# Side-chain changes in a minibinder against a DinB-like protein

The target is a DinB-like domain-containing protein from Paenibacillaceae.

Target sequence: MVILGEDTIHRYKGFIEWMDTLHDLDDNVWVTPIAEGKATVAEIVSHLQNWDHYLIHTIIPAIKRGEGMVFPDFDSFNKKAYEYARSGIAKNRMLAEFKQTRLQLVELLLTEPDVAAKHVTANGTENCPHTGTPYSLLYIIHEFSDHDNHHKNQISALAAASKAL

Starting binder sequence: SRFKKEVFTLESMFAGFRLMKFLRKDLSEEEARRLFARALEEYEKVENDEELKEAVLRVAKEFGISRERGEKIFPAFLEFLQYRKQ

Here is the predicted structure of the unmutated complex.
């Protein structure tokens, strides 16, 4: 069972501390795909920031207007973030942009708890069909935190493998 | 694949959105939720993906979903049924 509250937001904010360690990541690893045919570390970081930006600028305003959450196609939405990562932007600038965006989102979640907790639809559906959990922005943050952890594990494994060579 | 048994939440959530969109063409949200609950009960009884597929298609037929349509969406069913949350 998922328990949603301030601890959910704290977990989401806490990811920044690990992301900050990537300032020390080898630049060659930064542009390495995590597996053949998969996103690079840079592309992963870019798409995480891009989803936070979407929550800030599309989802929160929609909830405040009394609307449900509408999420675009996952792969199509990520394409723009991947293109940004490949544009030649420096690693440390991307990491700073991620941190700034995540902090902005966390601030909104903490200062607008009614918006964060409100039961709203996600793509027209009231509840997660698997768990029965009512959808809310806070539920989405919980799911995004698990997604963050998945990518942390992928990147950490790549970094460890690169040092062993 | 073993990776799909521990499907990470964002990808599984989007698979769920696609599955619900497909099911909602012919079913209400409540009917689609009941179909999924029945499929989950079958998931607990089966021992492999082949048995799961046949059980899911059988359940889907009870809700008016043809075998052909069921087979096209079964990968999303599998991913979402294997989703594990606390």
């Amino acid at each position: 069972m998922v328990i949603l509250g301030e601890d959910t937001i704290h977990r989401y904010k806490g990811f920044i501390e690990w992301m900050d360690t990537l300032h020390d990541l080898d630049d060659n690893v930064w542009v390495t795909p995590i597996a053949e045919g998969k996103a690079t570390v840079a592309e992963i970081v870019s798409h995480l920031q891009n989803w936070d930006h979407y929550l800030i600028h599309t989802i929160i305003p929609a909830i405040k207007r009394g609307e449900g959450m509408v999420f675009p196609d996952f792969d199509s939405f990520n394409k723009k973030a991947y293109e940004y990562a490949r544009s030649g932007i420096a690693k440390n600038r991307m990491l700073a942009e991620f941190k700034q965006t995540r902090l902005q989102l966390v601030e909104l979640l903490l200062t607008e708890p009614d918006v964060a907790a409100k039961h709203v639809t996600a793509n027209g559906t009231e509840n997660c069909p698997h768990t029965g959990t009512p959808y809310s922005l806070l539920y989405i943050i919980h799911e995004f935190s698990d997604h963050d952890n998945h990518h942390k594990n992928q990147i950490s494994a790549l970094a460890a493998a690169s040092k062993a060579l | 694949s073993r990776f799909k048994k521990e499907v990470f939440t964002l990808e599984s959530m989007f698979a769920g959105f696609r599955l619900m969109k497909f099911l909602r063409k012919d079913l209400s949200e409540e009917e689609a939720r009941r179909l999924f609950a029945r499929a989950l009960e079958e998931y607990e009884k089966v021992e492999n993906d082949e048995e799961l597929k046949e059980a899911v298609l059988r359940v889907a037929k009870e809700f008016g979903i043809s075998r052909e349509r069921g087979e096209k969406i079964f990968p999303a069913f599998l991913e979402f049924l294997q989703y594990r949350k606390q």

All structures and outcomes described here are computed predictions, not experimental measurements.

1. The binder changes Phe14Leu and Glu29Met seem, by prediction, to hurt binding greatly relative to the starting design, which is the initial running best. Phe14, in helix 1, lies against target Trp51, Phe71 and Phe74, while Glu29, in helix 2, meets target Thr125 and hydrogen-bonds to the Glu126 backbone. The variant cannot be placed reliably, perhaps because leucine fills less of the aromatic patch and methionine lacks the bonding carboxylate.

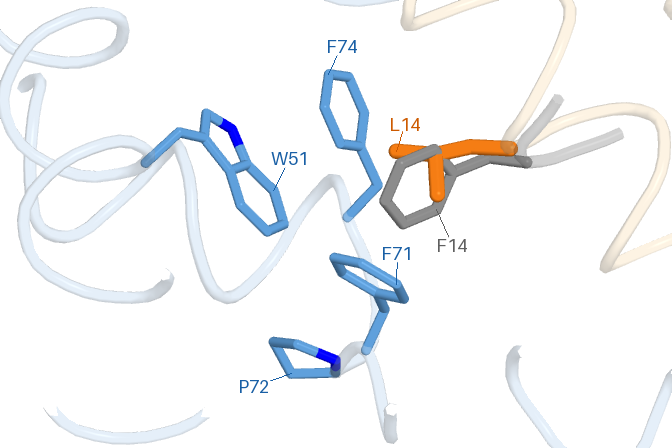
Phe14Leu beside target Trp51, Phe71 and Phe74, with the old side chain gray, the new one orange and target residues blue. In every panel, a dashed line is a polar contact in that particular model; the description keeps to bonds found in a majority of the models.

2. As far as binding goes, Phe14Leu with Tyr83His is predicted to be strongly detrimental. Binder Tyr83, in the C-terminal loop, rests on target His130 and hydrogen-bonds to Glu143, which the shorter histidine may not reach. No dependable binding mode emerges. Suspicion falls on the recurring Phe14Leu, although neither variant isolates it.

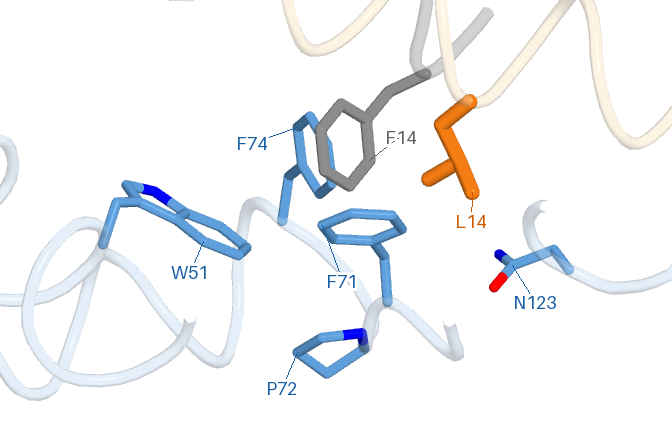
Phe14Leu with target Trp51, Phe71, Phe74 and Asn123.

3. Predicted affinity after Phe17Gln and Phe80Met stands far below that of the running best. Binder Phe17, in helix 1, sits among target Phe71, Ala122, Asn123 and Tyr135, and Phe80, in helix 4, covers target Pro129 and His130. The variant's placement is uncertain. Exchanging two flat rings for flexible chains, one of them polar, plausibly weakens both patches.

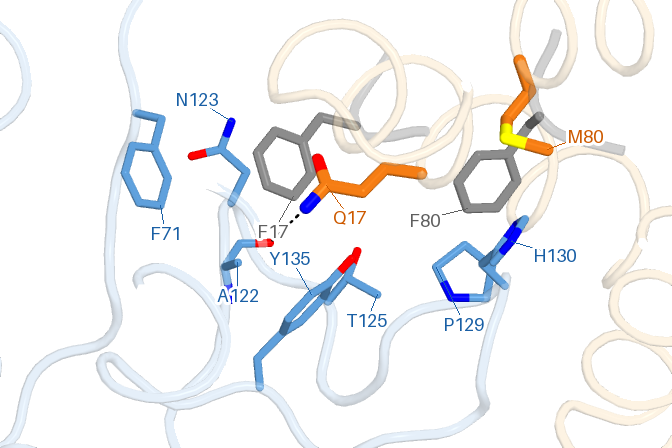
Phe17Gln and Phe80Met among target Phe71, Tyr135, Pro129 and His130.

4. With Leu10Glu and Tyr83Arg, affinity is expected to decrease. Binder Leu10, in helix 1, is enclosed by target Phe74, Phe144 and His147, where burying a carboxylate would be costly. Arginine at 83 could in principle pair with target Glu143, but no trustworthy arrangement is found in which to check this.

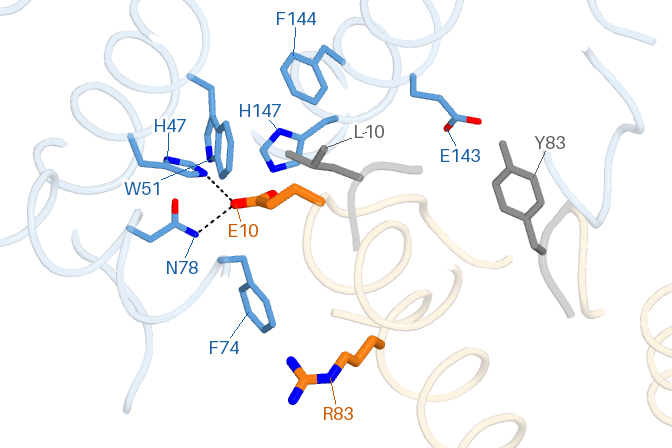
Leu10Glu and Tyr83Arg near target Phe74, Glu143, Phe144 and His147.

5. The pairing of Glu29Ala and Phe80Val seems to hurt predicted binding severely. Alanine cannot reproduce the binder's side-chain hydrogen bond to the target Glu126 backbone, and valine offers little surface to target Pro129 and His130. Both changes probably loosen the hold on the same target loop, and the position of the binder is left unresolved.

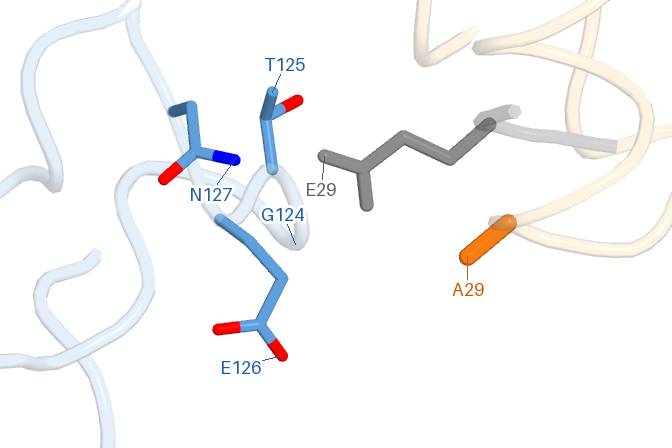
Glu29Ala beside target Thr125, Glu126 and Asn127.

6. For modelled binding, Phe8Tyr with Phe14Met is detrimental. Tyr8, in the loop before binder helix 1, keeps the contact with target His150, but Met14 retains only Phe74 of its three aromatic partners. Binder Arg84 gains a contact with target His130, and Tyr83 loses its bond to Glu143. The thinner contact at position 14 is the likelier cause.

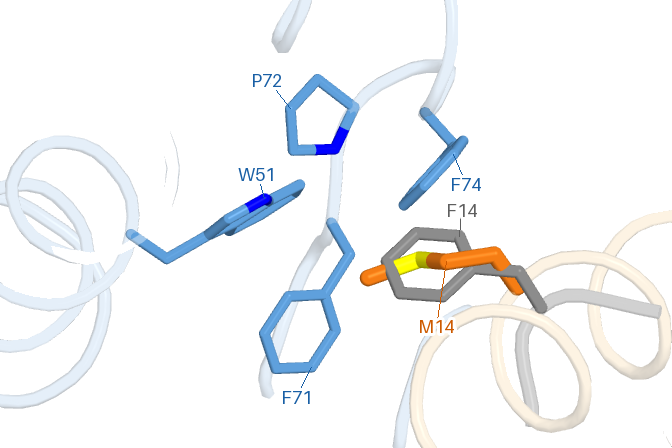
Phe14Met with target Trp51, Phe71 and Phe74.

7. Computed affinity after Glu68Lys and Pro75Ala falls below that of the running best. Neither position, both in binder helix 4, steadily touches the target before or after. Elsewhere, binder Phe80 leaves target Pro129, Tyr83 loses its bond to Glu143, and Arg84 meets His130. An indirect effect on the helix is possible, but the contacts do not establish a cause.

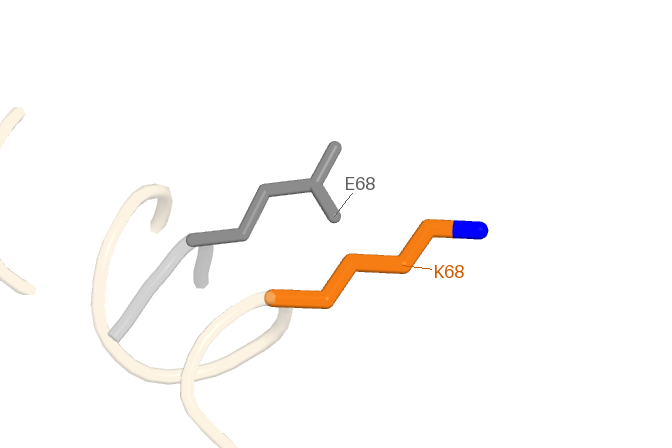
Glu68Lys, with no target residue close enough to be drawn.

8. Given Met20Trp and Gln86Asn, predicted affinity drops sharply. Binder Met20, in helix 1, fits against target Thr125 and Pro129, whereas the terminal Gln86 has no lasting partner. The variant finds no convincing position on the target, perhaps because a rigid indole is too bulky for a space that suits methionine.

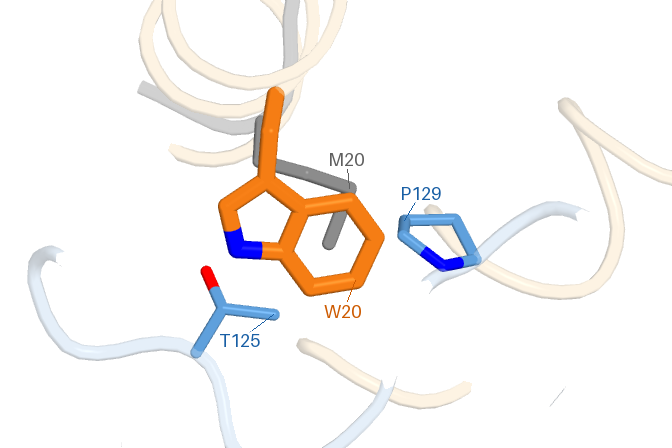
Met20Trp beside target Thr125 and Pro129.

9. Together, Phe8Glu and Arg24Trp seem in the prediction to hurt binding badly. The first replaces the binder ring lying on target His150 with a negative charge near target Asp146. The second puts a large ring in helix 1 where arginine only grazes target Gly124 and Thr125. Repulsion or crowding could be responsible, but the modelled complex is too uncertain to decide.

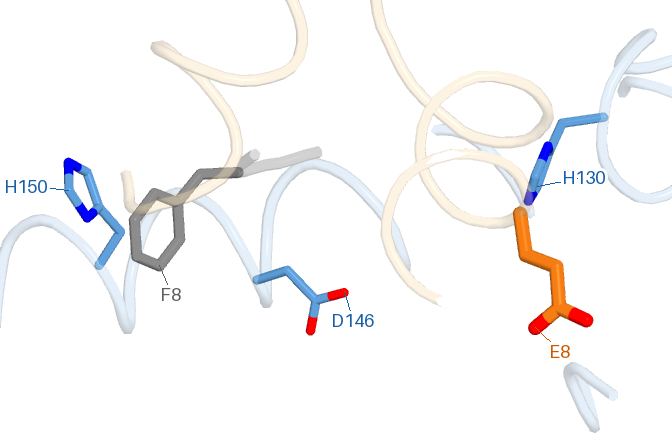
Phe8Glu, laid onto the earlier design's pose, with target His130, Asp146 and His150.

10. As far as predicted binding goes, Phe8Arg with Thr9Glu is roughly neutral. Binder Arg8 stays against target His150 and adds a hydrogen bond to it. In the same loop, Glu9 exchanges threonine's hydrogen bond to target Glu143 for a position close to the like charges of Glu143 and Asp146. Binder Met13 gains target Tyr139, while Glu11 leaves Phe74 and Tyr83 loses its bond to Glu143. Gains and penalties may cancel.

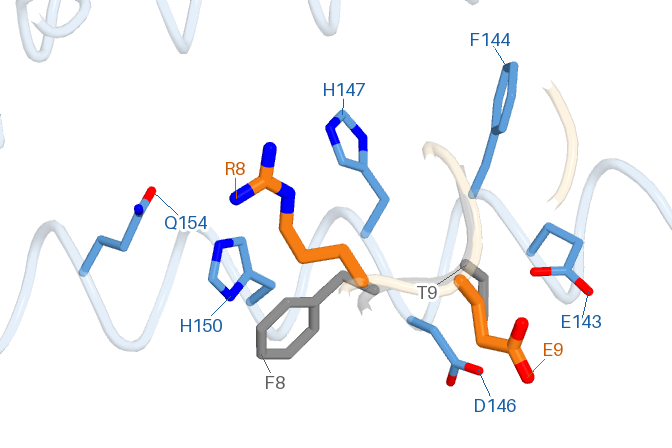
Thr9Glu and Phe8Arg facing target Glu143, Asp146 and His150.

11. Expected affinity after Phe8Glu and Glu29Lys stands below that of the running best. The binder again brings an acid near target Asp146, and lysine cannot accept hydrogen bonds from the target backbone as glutamate can. No reliable complex results. This is also true of the other replacements of Glu29, although each comes with a second change.

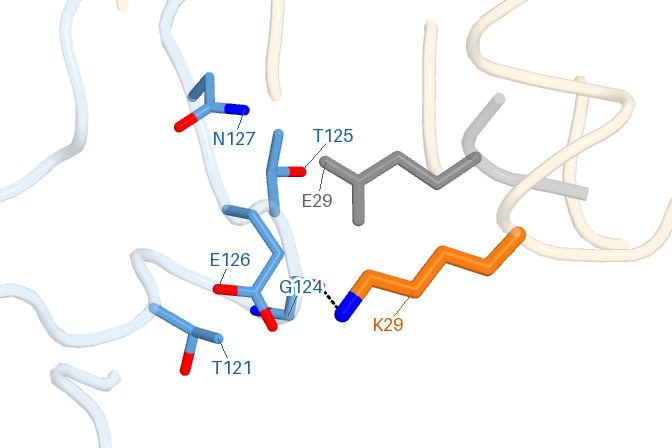
Glu29Lys beside target Thr125, Glu126 and Asn127.

12. With Thr9Arg and Tyr83Trp, modelled affinity stays about where it is. Binder Arg9 forms a salt bridge with target Glu143 and a hydrogen bond to Tyr139, while Trp83 keeps the contact with His130 but gives up tyrosine's bond to Glu143. One polar link may replace another, or both positions may simply be tolerant.

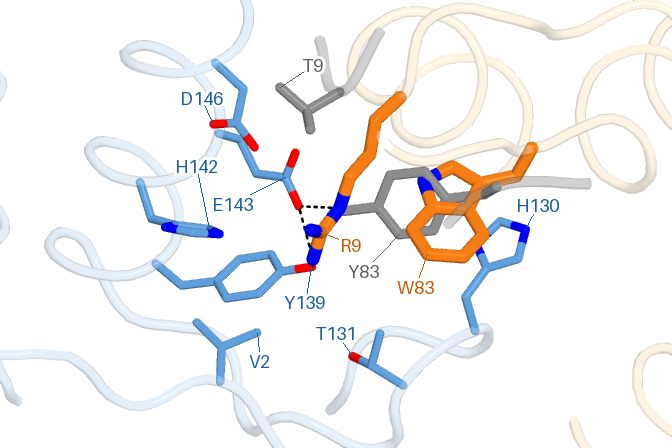
Thr9Arg and Tyr83Trp with target His130, Tyr139 and Glu143.

13. The combination of Glu11Leu and Gln86Ile seems to hurt computed binding. Leu11, in binder helix 1, touches target Phe74 as glutamate does, and Ile86 remains without a steady partner. The binder shifts, however, separating its Met13 from target Glu143, Met20 from Pro129, and Glu29 from its close fit against Glu126. The added hydrophobicity apparently does not repay these losses.

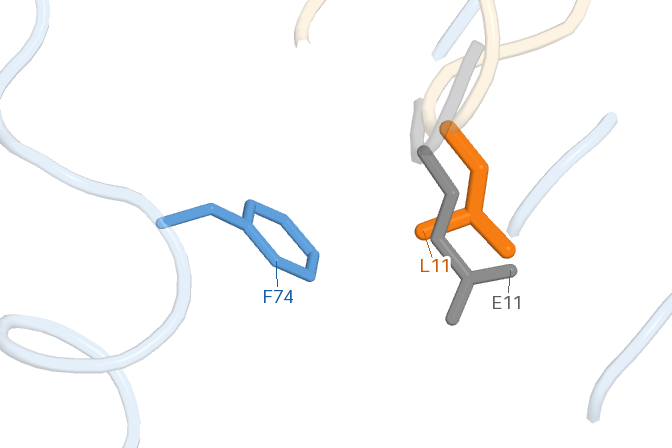
Glu11Leu beside target Phe74.

14. For predicted binding, Thr9Ser with Phe36Tyr is beneficial. Tyr36, in binder helix 2, preserves the ring's contacts with target Pro129 and His130 and adds a hydrogen bond to His130. Ser9 merely brushes target Glu143, giving up threonine's bond. The new hydroxyl at 36 is the more evident explanation, though it is not tested alone. Both changes are carried into the new running best.

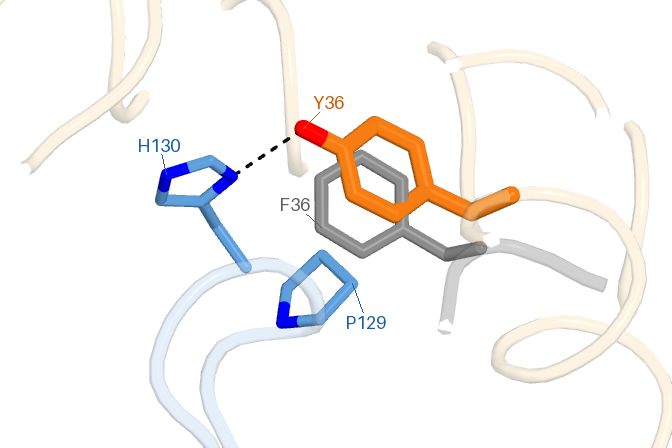
Phe36Tyr against target Pro129 and His130.

15. Modelled affinity after Glu11Ala and Arg84Leu stands above that of the running best. Binder Ala11 no longer reaches target Phe74, and Leu84, in the C-terminal loop, takes over the contact that arginine makes with His130 in the running best. These contacts do not explain the gain, though alanine may help by stabilizing helix 1. Both changes are carried forward.

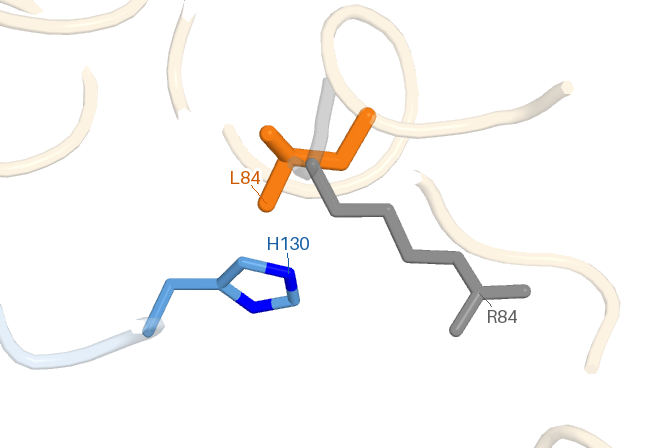
Arg84Leu beside target His130.

16. With Phe8Ile and Phe14Tyr, affinity is predicted to decrease. Binder Phe8 lies against target Asp146 in the running best, and Ile8 keeps this contact while adding a backbone hydrogen bond to Glu143. Tyr14 retains target Phe74 but trades Trp51 and Phe71 for Asp73. Its hydroxyl probably suits the aromatic patch poorly, and the running best is unchanged.

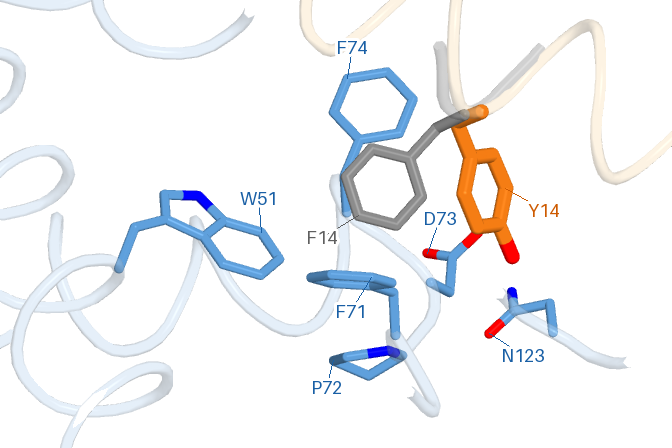
Phe14Tyr among target Trp51, Phe71, Asp73 and Phe74.

17. The changes Arg69Gln and Leu84Arg seem to help predicted binding. Position 69, in binder helix 4, makes no steady target contact with either side chain. The binder shifts, and the restored Arg84, in place of leucine's contact with target His130, hydrogen-bonds to His142 and forms salt bridges with Glu143 and Asp146. Binder Leu40 and Tyr83 regain His130, the latter with a backbone hydrogen bond, while Arg33 leaves Pro129. Since an earlier variant improves while losing Arg84, its value probably depends on this placement, to which Gln69 may contribute. Both changes are kept.

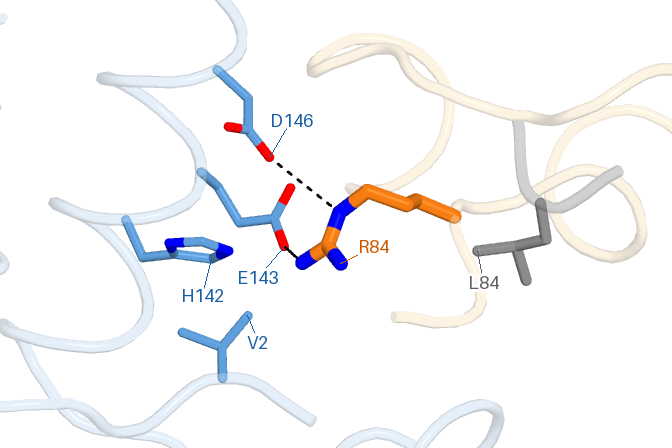
Leu84Arg, with the old binder laid onto the new pose, beside target His142, Glu143 and Asp146.

Variant 17 is the best design overall. It differs from the start by Thr9Ser, Glu11Ala, Phe36Tyr and Arg69Gln, has a confidently modelled interface, and is predicted to bind far better.

Final binder sequence: SRFKKEVFSLASMFAGFRLMKFLRKDLSEEEARRLYARALEEYEKVENDEELKEAVLRVAKEFGISREQGEKIFPAFLEFLQYRKQ

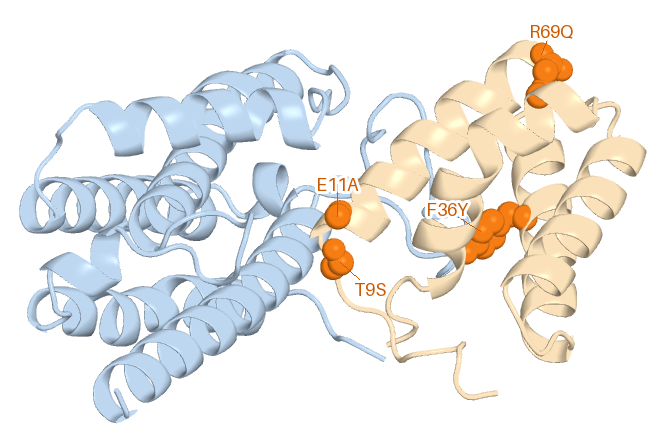
The whole final complex, with the target pale blue, the binder pale orange and the side chains that differ from the start as orange spheres.

Because all changes come in pairs, the preferences of single positions are inferred. The predictions favor a hydrophobic face on binder helix 1, with Leu10 against target Phe74, Phe144 and His147, Met13 against Tyr139, Ile140 and Glu143, Phe14 against Trp51, Phe71 and Phe74, and Phe17 against Phe71 and Tyr135. Position 14 appears especially selective, since variants with leucine, methionine or tyrosine all fare worse.

Along the target loop from Thr125 to His130, the predictions favor a carboxylate at binder position 29 to bond with the backbone, and Met20, Tyr36, Leu40, Phe80 and Tyr83 around Pro129 and His130, with Tyr36 supplying a hydrogen bond. Target Glu143 and Asp146 suit a well-placed positive charge, provided by binder Lys85 at the start and Arg84 at the end. Binder position 9 is comparatively tolerant, and a small residue suffices at 11.

The predictions weigh against glutamate at binder positions 8 and 10, tryptophan at 20 or 24, and loss of the rings at 17 and 80. Even changes away from the interface can lower predicted affinity, and they cannot be assumed harmless.